Editing a nanobody against methylated-DNA--[protein]-cysteine S-methyltransferase

Our target was methylated-DNA--[protein]-cysteine S-methyltransferase, in this sequence: MKSFQKKVLFLAKKIPRGKVATYGEIARILKTSPRAVGQALHANHCPIKIPCHRVVKSDGSLGGYSGGVRKKLELLKKEGIKIINGKIFNFKKYFKKLT

The starting nanobody, numbered straight along its chain rather than by an antibody scheme, was: QVQLQESGGGLVQPGGSLRLSCAASGSTSNIFLMGWYRQDPGKGRELVALIFDDGFTIYAGSVKGRFTISRDNAKNTVYLEMSSLKPEDTAVYYCNAEKLDDDYDDYEFWGQGTQVTVSS

This is the structural model for those sequences.
């Protein structure tokens, strides 16, 4: 596994149940692009133990997921995150700053 | 198993400086990162600084520009240079090391903590 991907997965692992972080937040911390973060989370099949579904877009939309967007929605809802019309309602309530 | 031995804590006046050290021993191959967390009584541990095996560093916003983390790979030792210390930096500082194995399990290791007190 590449060193960059390990850092992305490490940061994703720190997102608590019921909270989300953004591709942009992780990208800012790692001095990279949100696209690169997304590819590290999705293209290489996120490990089962890493909560990659908790990484979402800054506008409250969910973004991609290796198990598909419908599964990502189900996982977030099970964690108590309110989603309306495909977007996280009251996003600031659920946002976790990683630094 | 990895054992972490911290040193360098103490009492310092506001505006002062301290250097924390943490030496790792035991099964130290495959340590992915080392770093420092701190904890006030009644609160959870908060990130202070991390340094990855390739030298990349992450700092909490509250310490950026005042604290510097560095690593001596030959000694498996991490250092935290703390300057411009404030009363708000008073906490128990814990050294942390993490491994990430091929099955994406990680192993977290912690020191016993060292007290830093910033008071006149």
């Amino acid at each position: 596994m590449k060193s960059f991907q390990k850092k992305v997965l490490f940061l994703a692992k720190k997102i608590p149940r019921g909270k989300v972080a953004t591709y942009g937040e992780i990208a800012r911390i790692l001095k990279t692009s949100p696209r690169a973060v997304g590819q590290a989370l999705h293209a290489n099949h996120c490990p089962i133990k890493i909560p990659c579904h908790r990484v979402v877009k800054s506008d409250g939309s969910l973004g991609g997921y290796s198990g598909g967007v419908r599964k990502k929605l189900e996982l977030l809802k099970k964690e108590g995150i309110k989603i309306i019309n495909g977007k996280i309602f009251n996003f600031k309530k659920y946002f976790k700053k990683l630094t | 198993q990895v054992q972490l031995q911290e040193s360098g804590g103490g009492l310092v006046q506001p505006g002062g400086s301290l250097r924390l050290s943490c030496a790792a021993s035991g099964s130290t191959s495959n340590i992915f990162l080392m770093g420092w967390y701190r904890q006030d009584p009644g609160k959870g541990r908060e990130l202070v600084a991390l340094i990855f095996d390739d030298g990349f560093t992450i700092y909490a916003g509250s310490v950026k520009g005042r604290f510097t983390i560095s690593r001596d790979n030959a000694k498996n030792t991490v250092y935290l240079e703390m300057s411009s210390l404030k009363p708000e930096d008073t906490a128990v500082y814990y050294c942390n090391a993490e491994k990430l194995d091929d099955d994406y399990d990680d192993y977290e290791f912690w020191g016993q903590g060292t007290q830093v007190t910033v008071s006149s």

All the structures and binding effects here came from computation, and none was measured.

Let's begin in the nanobody's CDR2 loop with F52M. The original phenylalanine lay against K7 and F10 of a target helix. Computed binding went down sharply, and the mutant could not be placed reliably on the target. Methionine is hydrophobic too, so the site probably needed more than grease, perhaps a flat, rigid ring.

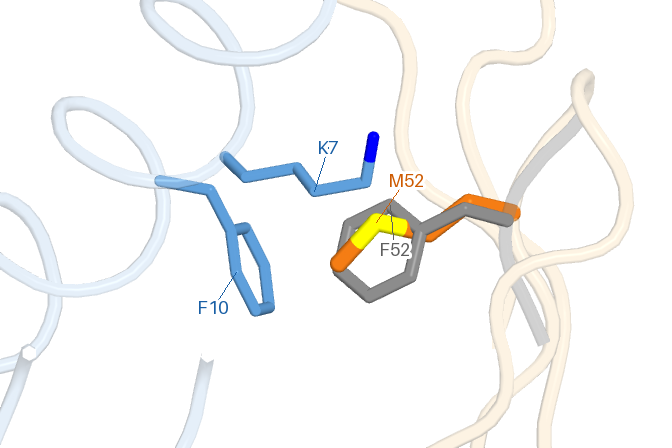
The F52M edit beside target K7 and F10, with the old side chain in gray, the new one in orange and target residues in blue. Each close-up shows one of several predicted models, with close polar atoms joined by dashes; the text counts only contacts that most of the models share.

The second mutant combined F52Y with Y59Q, both in CDR2. F52 was that same ring against target K7 and F10, while Y59 only grazed target T99. Predicted affinity was far lower, with no trustworthy model of the complex. Tyrosine's hydroxyl may have been awkward to bury, but the two edits could not be separated.

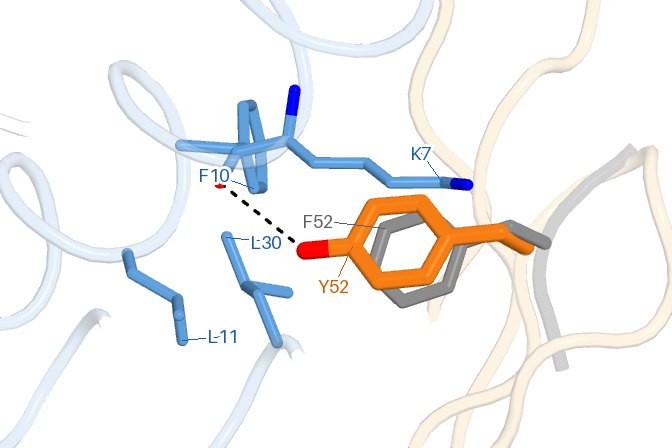
The F52Y edit among target K7, F10, L11 and L30.

Further along CDR2 came I58Q, replacing an isoleucine that rested on target I29. This mutant was predicted to bind much worse, and its position on the target was uncertain. A polar amide was presumably a poor substitute in a contact between two hydrocarbon side chains.

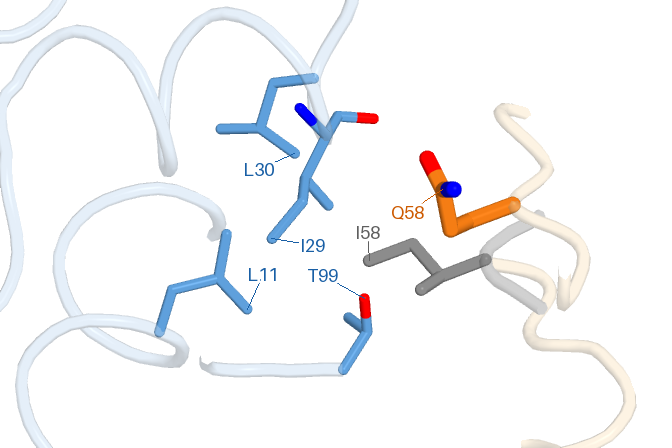
The I58Q edit with target L11, I29, L30 and T99.

Now over to CDR3, for Y104F together with D106S. Y104 sat against target M1 and P47, and D106 both leaned on target K13 and formed a salt bridge with it. Computed binding hardly moved. F104 kept the tyrosine's partners, S106 stayed against K13 with a hydrogen bond in place of the bridge, and the nanobody's F32 picked up target F10. Neither the tyrosine hydroxyl nor the aspartate's charge looked essential.

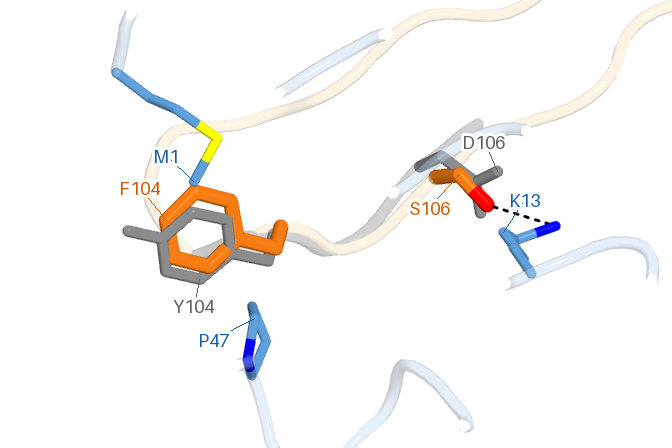
The Y104F and D106S edits near target M1, K13 and P47.

In CDR1, L33W changed a leucine that touched target F10. The predicted effect was negative. Tryptophan still touched F10, so the contacts alone did not explain the drop, though its bulk may have crowded the neighborhood.

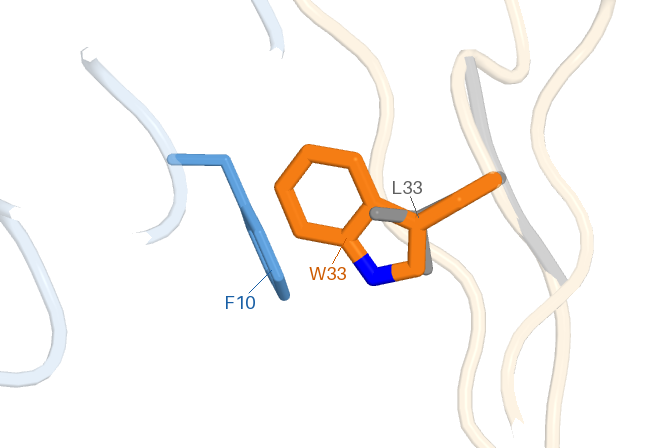
The L33W edit next to target F10.

F52Y then appeared with a different partner, E108T in CDR3. F52, you'll recall, met target K7 and F10, and E108 just brushed target K14. Computed binding went down a long way, and no dependable complex emerged. The tyrosine was common to both double mutants at this site, which made it the likelier cause, although it was never tested alone.

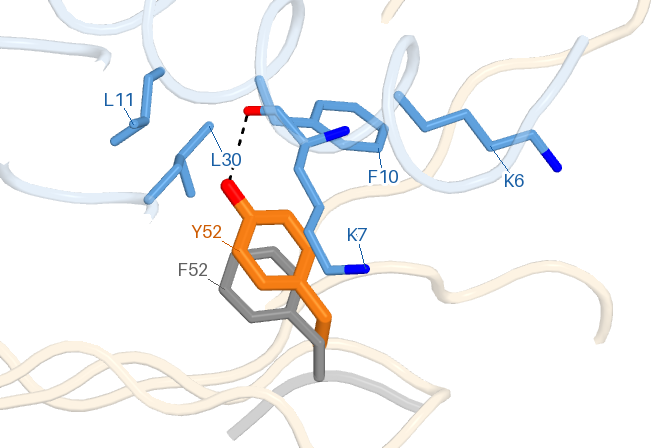
The F52Y edit surrounded by target K6, K7, F10, L11 and L30.

With F52Q, the ring against target K7 and F10 gave way to an amide. Predicted affinity was much lower, and the binding arrangement was unresolved. Taking methionine, tyrosine and glutamine together, I'd infer that this spot called for a side chain both aromatic and entirely nonpolar.

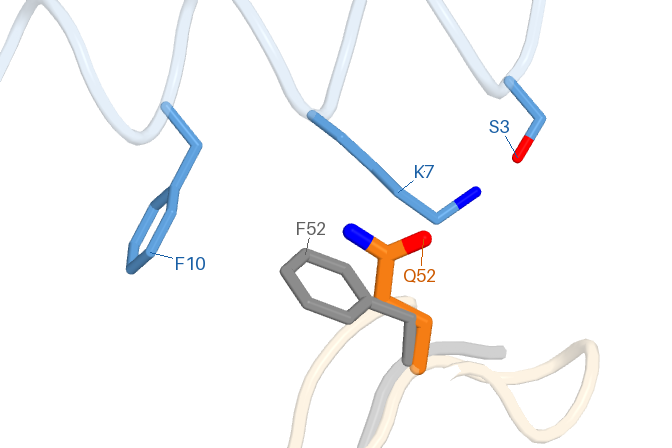
The F52Q edit, overlaid on the earlier design's pose, with target S3, K7 and F10.

I58K put a lysine where the nanobody's isoleucine had met target I29. The predicted effect was strongly negative, and the mutant found no convincing seat on the target. Like glutamine, lysine brought a polar end to a greasy contact, and its positive charge may have been an added burden on so lysine-rich a target.

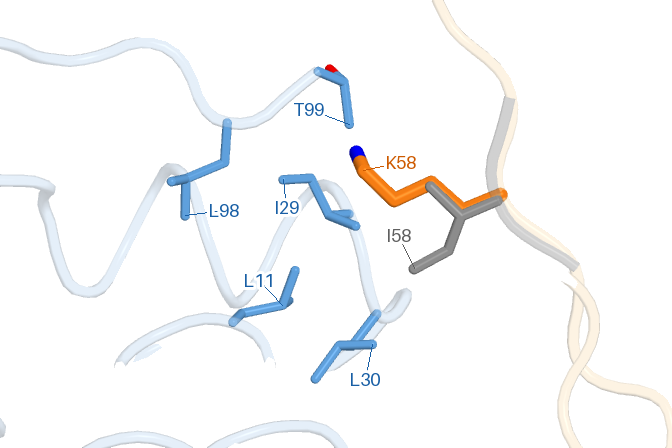
The I58K edit, overlaid on the earlier design's pose, with target L11, I29, L30, L98 and T99.

Next was F56W, at a CDR2 phenylalanine that lay against target K7 and L30. The mutant was predicted to bind far worse. Its modelled placement was too uncertain to read contacts from, but the larger double ring plausibly did not fit where the single one had.

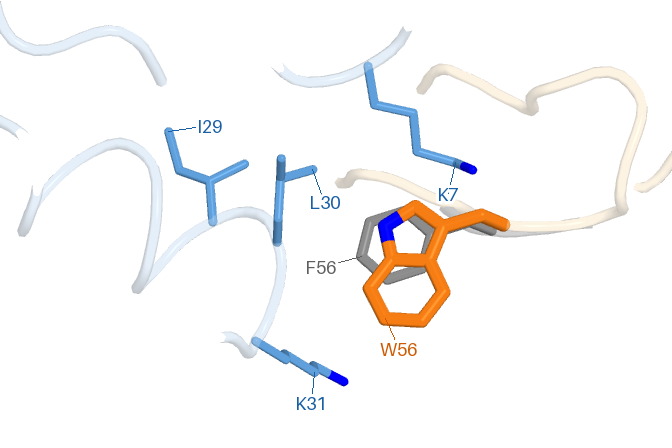
The F56W edit near target K7, I29, L30 and K31.

Back in CDR3, L100F was paired with Y104F. L100 touched target K6, and Y104 touched target M1 and P47. Computed binding went up, and this became the best design so far, with both edits carried forward. F100 reached target L9, F10 and I50 as well as K6, with which it also made a backbone hydrogen bond. F104 added L9, K49 and I50, plus a backbone hydrogen bond with K13. Elsewhere on the nanobody, F32 gained target F10, L50 lost it, and D106 switched its salt bridge from target K13 to K14. The two rings seemed to cover a hydrophobic patch around target L9 and I50 that the starting loop had left unused.

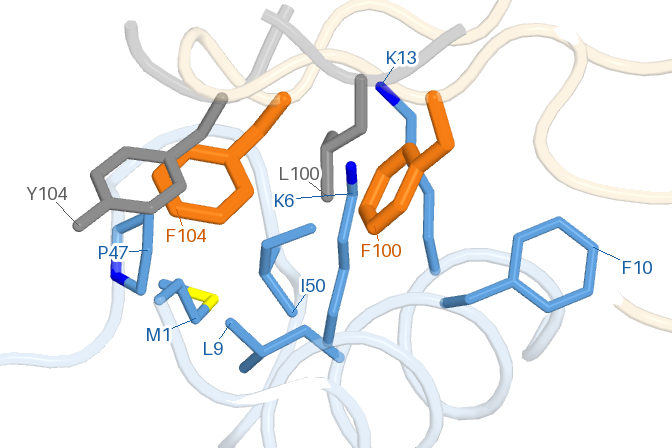
The L100F and Y104F edits among target M1, K6, L9, F10, K13, P47 and I50.

On that background came K99I and D105N, both in CDR3. The nanobody's K99 had no lasting contact with the target, while D105 formed a salt bridge with target K49. Predicted affinity was about the same, so neither edit was kept. I99 stayed out of contact, N105 hydrogen-bonded to K49, and D106 regained its bridge to target K13. A neutral polar partner apparently served K49 adequately.

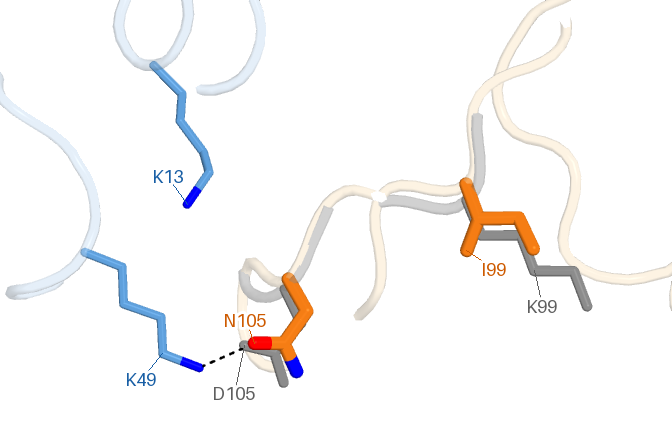
The K99I and D105N edits with target K13 and K49.

The following mutant joined F32I in CDR1 to I58L in CDR2. F32 spanned target K6, K7 and F10, and I58 rested on target I29. Here the predicted effect was large and negative. L58 still met I29, but I32 held only K6. F100 lost target I50 and its backbone hydrogen bond with K6, and D103 lost a backbone hydrogen bond with target K49. New contacts, from L50 to target F10 and salt bridges from D53 to K6 and E98 to K13, did not compensate. I'd suspect the missing ring, though the leucine may have contributed.

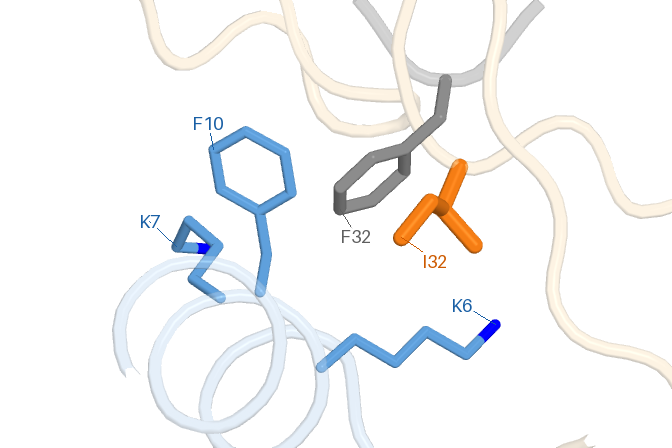
The F32I edit beside target K6, K7 and F10.

Then came D53N with F104Y, which restored the original tyrosine. D53, in CDR2, had no steady partner, whereas F104 lay among target M1, L9, P47, K49 and I50. Computed binding was essentially unchanged. N53 remained free, Y104 reproduced the phenylalanine's contacts, including the backbone bond with K13, and D106 bridged to K13 again. Either ring seemed to do at 104, which pointed to L100F as the main source of the earlier gain, without isolating it.

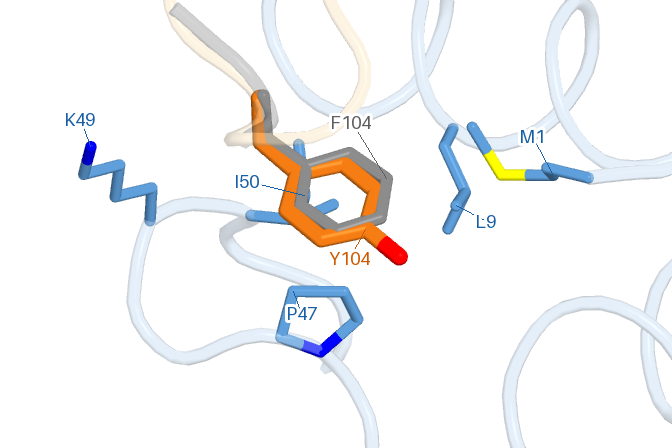
The F104Y edit among target M1, L9, P47, K49 and I50.

We return to CDR1 for L33V, at the leucine touching target F10. This mutant was predicted to bind better and took over as the best design so far, adding V33 to F100 and F104. Valine kept the F10 contact, and the nanobody's F100 now also lay against target K13. Since tryptophan had gone the other way, albeit in the starting design, a compact side chain probably left the surrounding rings more room to settle.

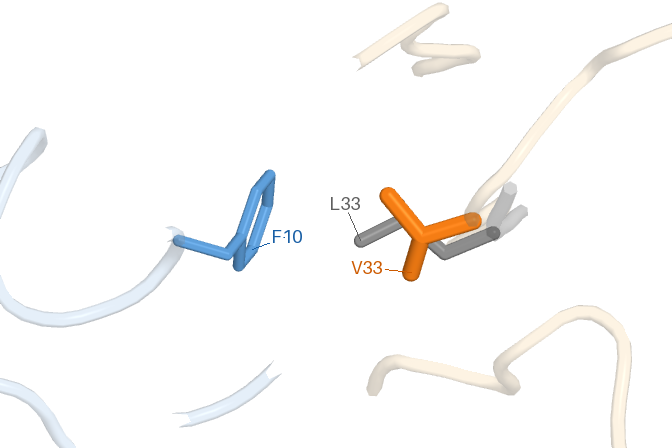
The L33V edit next to target F10.

Also in CDR1, T28I replaced a threonine that had no regular contact with the target. The predicted effect was neutral. Isoleucine made no contact either, so its extra hydrophobic surface presumably had nothing to cover.

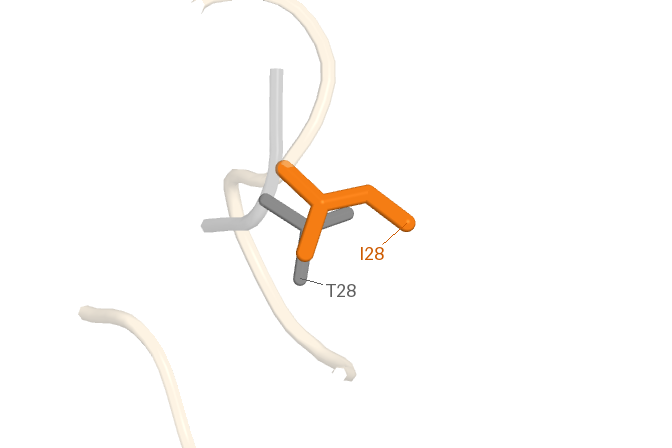
The T28I edit, with no target residue close enough to draw.

E98D shortened a CDR3 glutamate that lay against target F10 and formed a salt bridge with K14. Predicted affinity stayed roughly level. Aspartate preserved both interactions, and D106 picked up a bridge to target K13. The lysine's flexibility may have made up for the shorter reach.

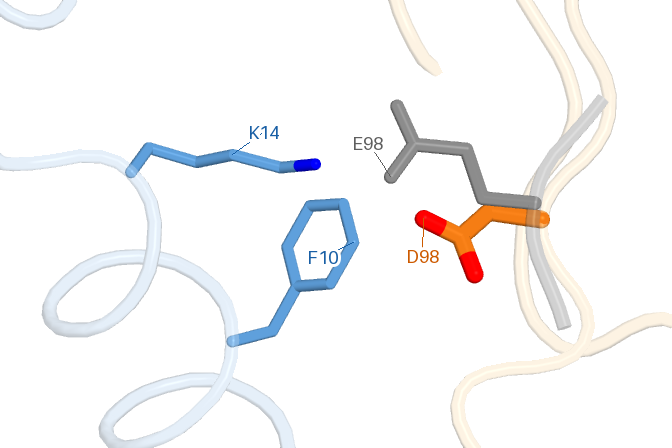
The E98D edit with target F10 and K14.

T28I was then combined with Y107S in CDR3. Neither original residue was in sustained contact with the target. This mutant was predicted to bind about as well as the best design so far. Both new side chains stayed off the target, and F104 lost its contact with target K49, evidently at little cost.

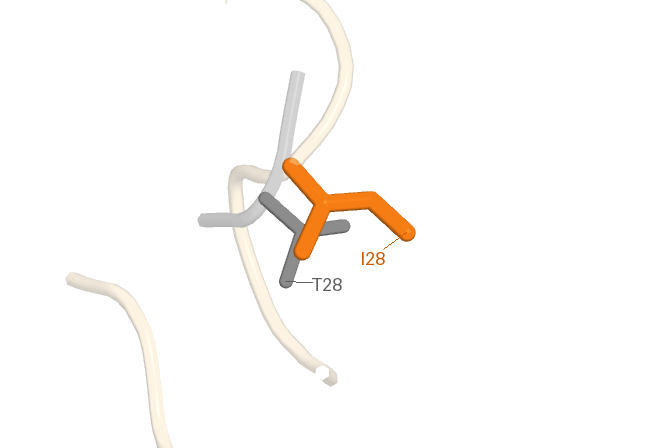
The T28I edit in the double mutant, with no target residue near enough to show.

Y107S was also made alone, removing a ring that had no steady hold on the target. Computed binding showed no real change. Serine found no partner, while D103 and F104 let go of target K49 and D106 lost its bridge to K14. Those contacts seemed individually minor.

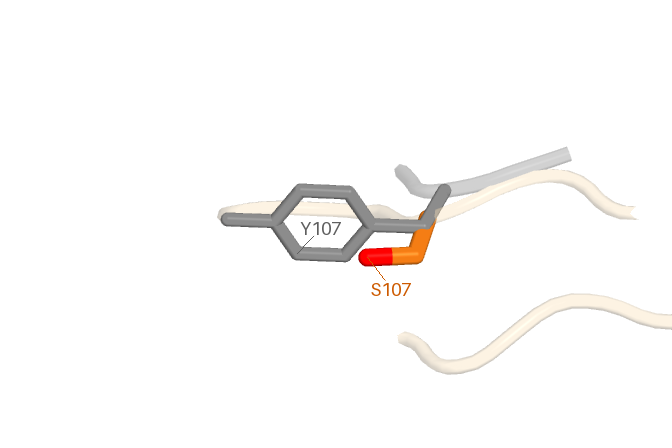
The Y107S edit, with no target residue within drawing range.

Another mutant paired Y59T with E98F. The nanobody's Y59 skimmed target T99, and its E98 touched target F10 and bridged to K14. The predicted effect was negligible. T59 fell out of contact, and F98 gave up the bridge but lay against F10 and K13. L50 regained target F10 as F32 lost it, and the hydrogen bonds from D54 to target S3 and from F100 to K6 disappeared. New nonpolar contact may have roughly balanced the lost polar bonds.

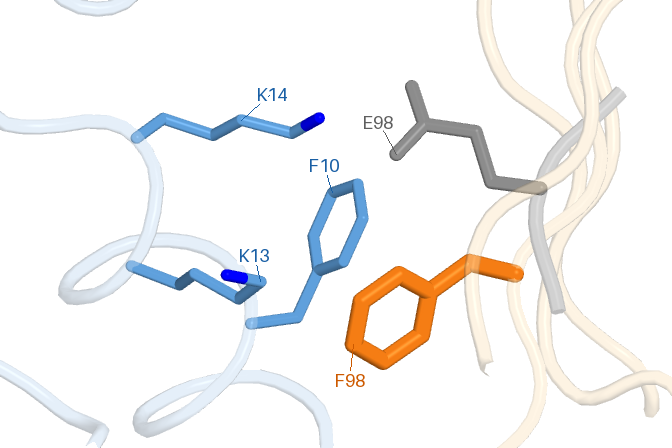
The E98F edit near target F10, K13 and K14.

The best design overall therefore carried L33V, L100F and Y104F. Its predicted affinity was far higher than the starting nanobody's, and its interface was modelled with confidence.

Here is its sequence: QVQLQESGGGLVQPGGSLRLSCAASGSTSNIFVMGWYRQDPGKGRELVALIFDDGFTIYAGSVKGRFTISRDNAKNTVYLEMSSLKPEDTAVYYCNAEKFDDDFDDYEFWGQGTQVTVSS

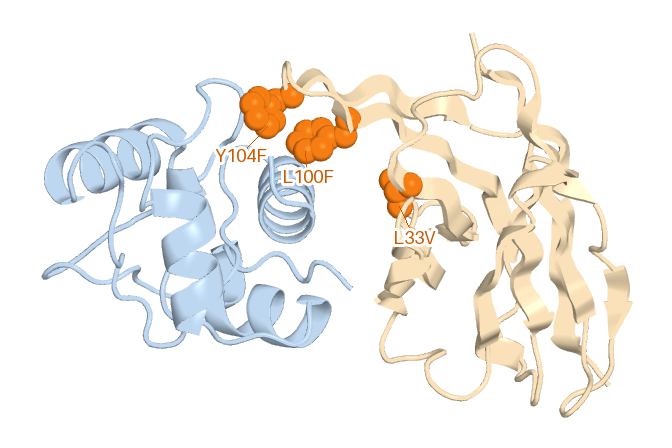
The whole final complex, with the target in pale blue, the nanobody in pale orange and side chains that differ from the start as orange spheres.

So what did this target want from a binder? The predictions favored hydrophobic side chains, closely matched in size, gathered around target F10 and the neighboring lysines. In CDR2, that meant phenylalanine at 52 against target K7 and F10, phenylalanine at 56 against K7, L30 and K31, and isoleucine at 58 against I29. In CDR1, it meant a small valine at 33 and probably phenylalanine at 32. In CDR3, it meant phenylalanine at 100 and either phenylalanine or tyrosine at 104, together covering the patch around target L9 and I50.

Around that core, the nanobody's D54, E98, D105, D106 and E108 paired with target lysines. The charges at 98, 105 and 106 each appeared replaceable, and edits at 28, 53, 99 and 107, away from steady contact, brought no predicted gain. What the predictions argued against was replacing F52, even with a near relative, putting a polar or positively charged side chain at 58, or introducing tryptophan at 33 or 56.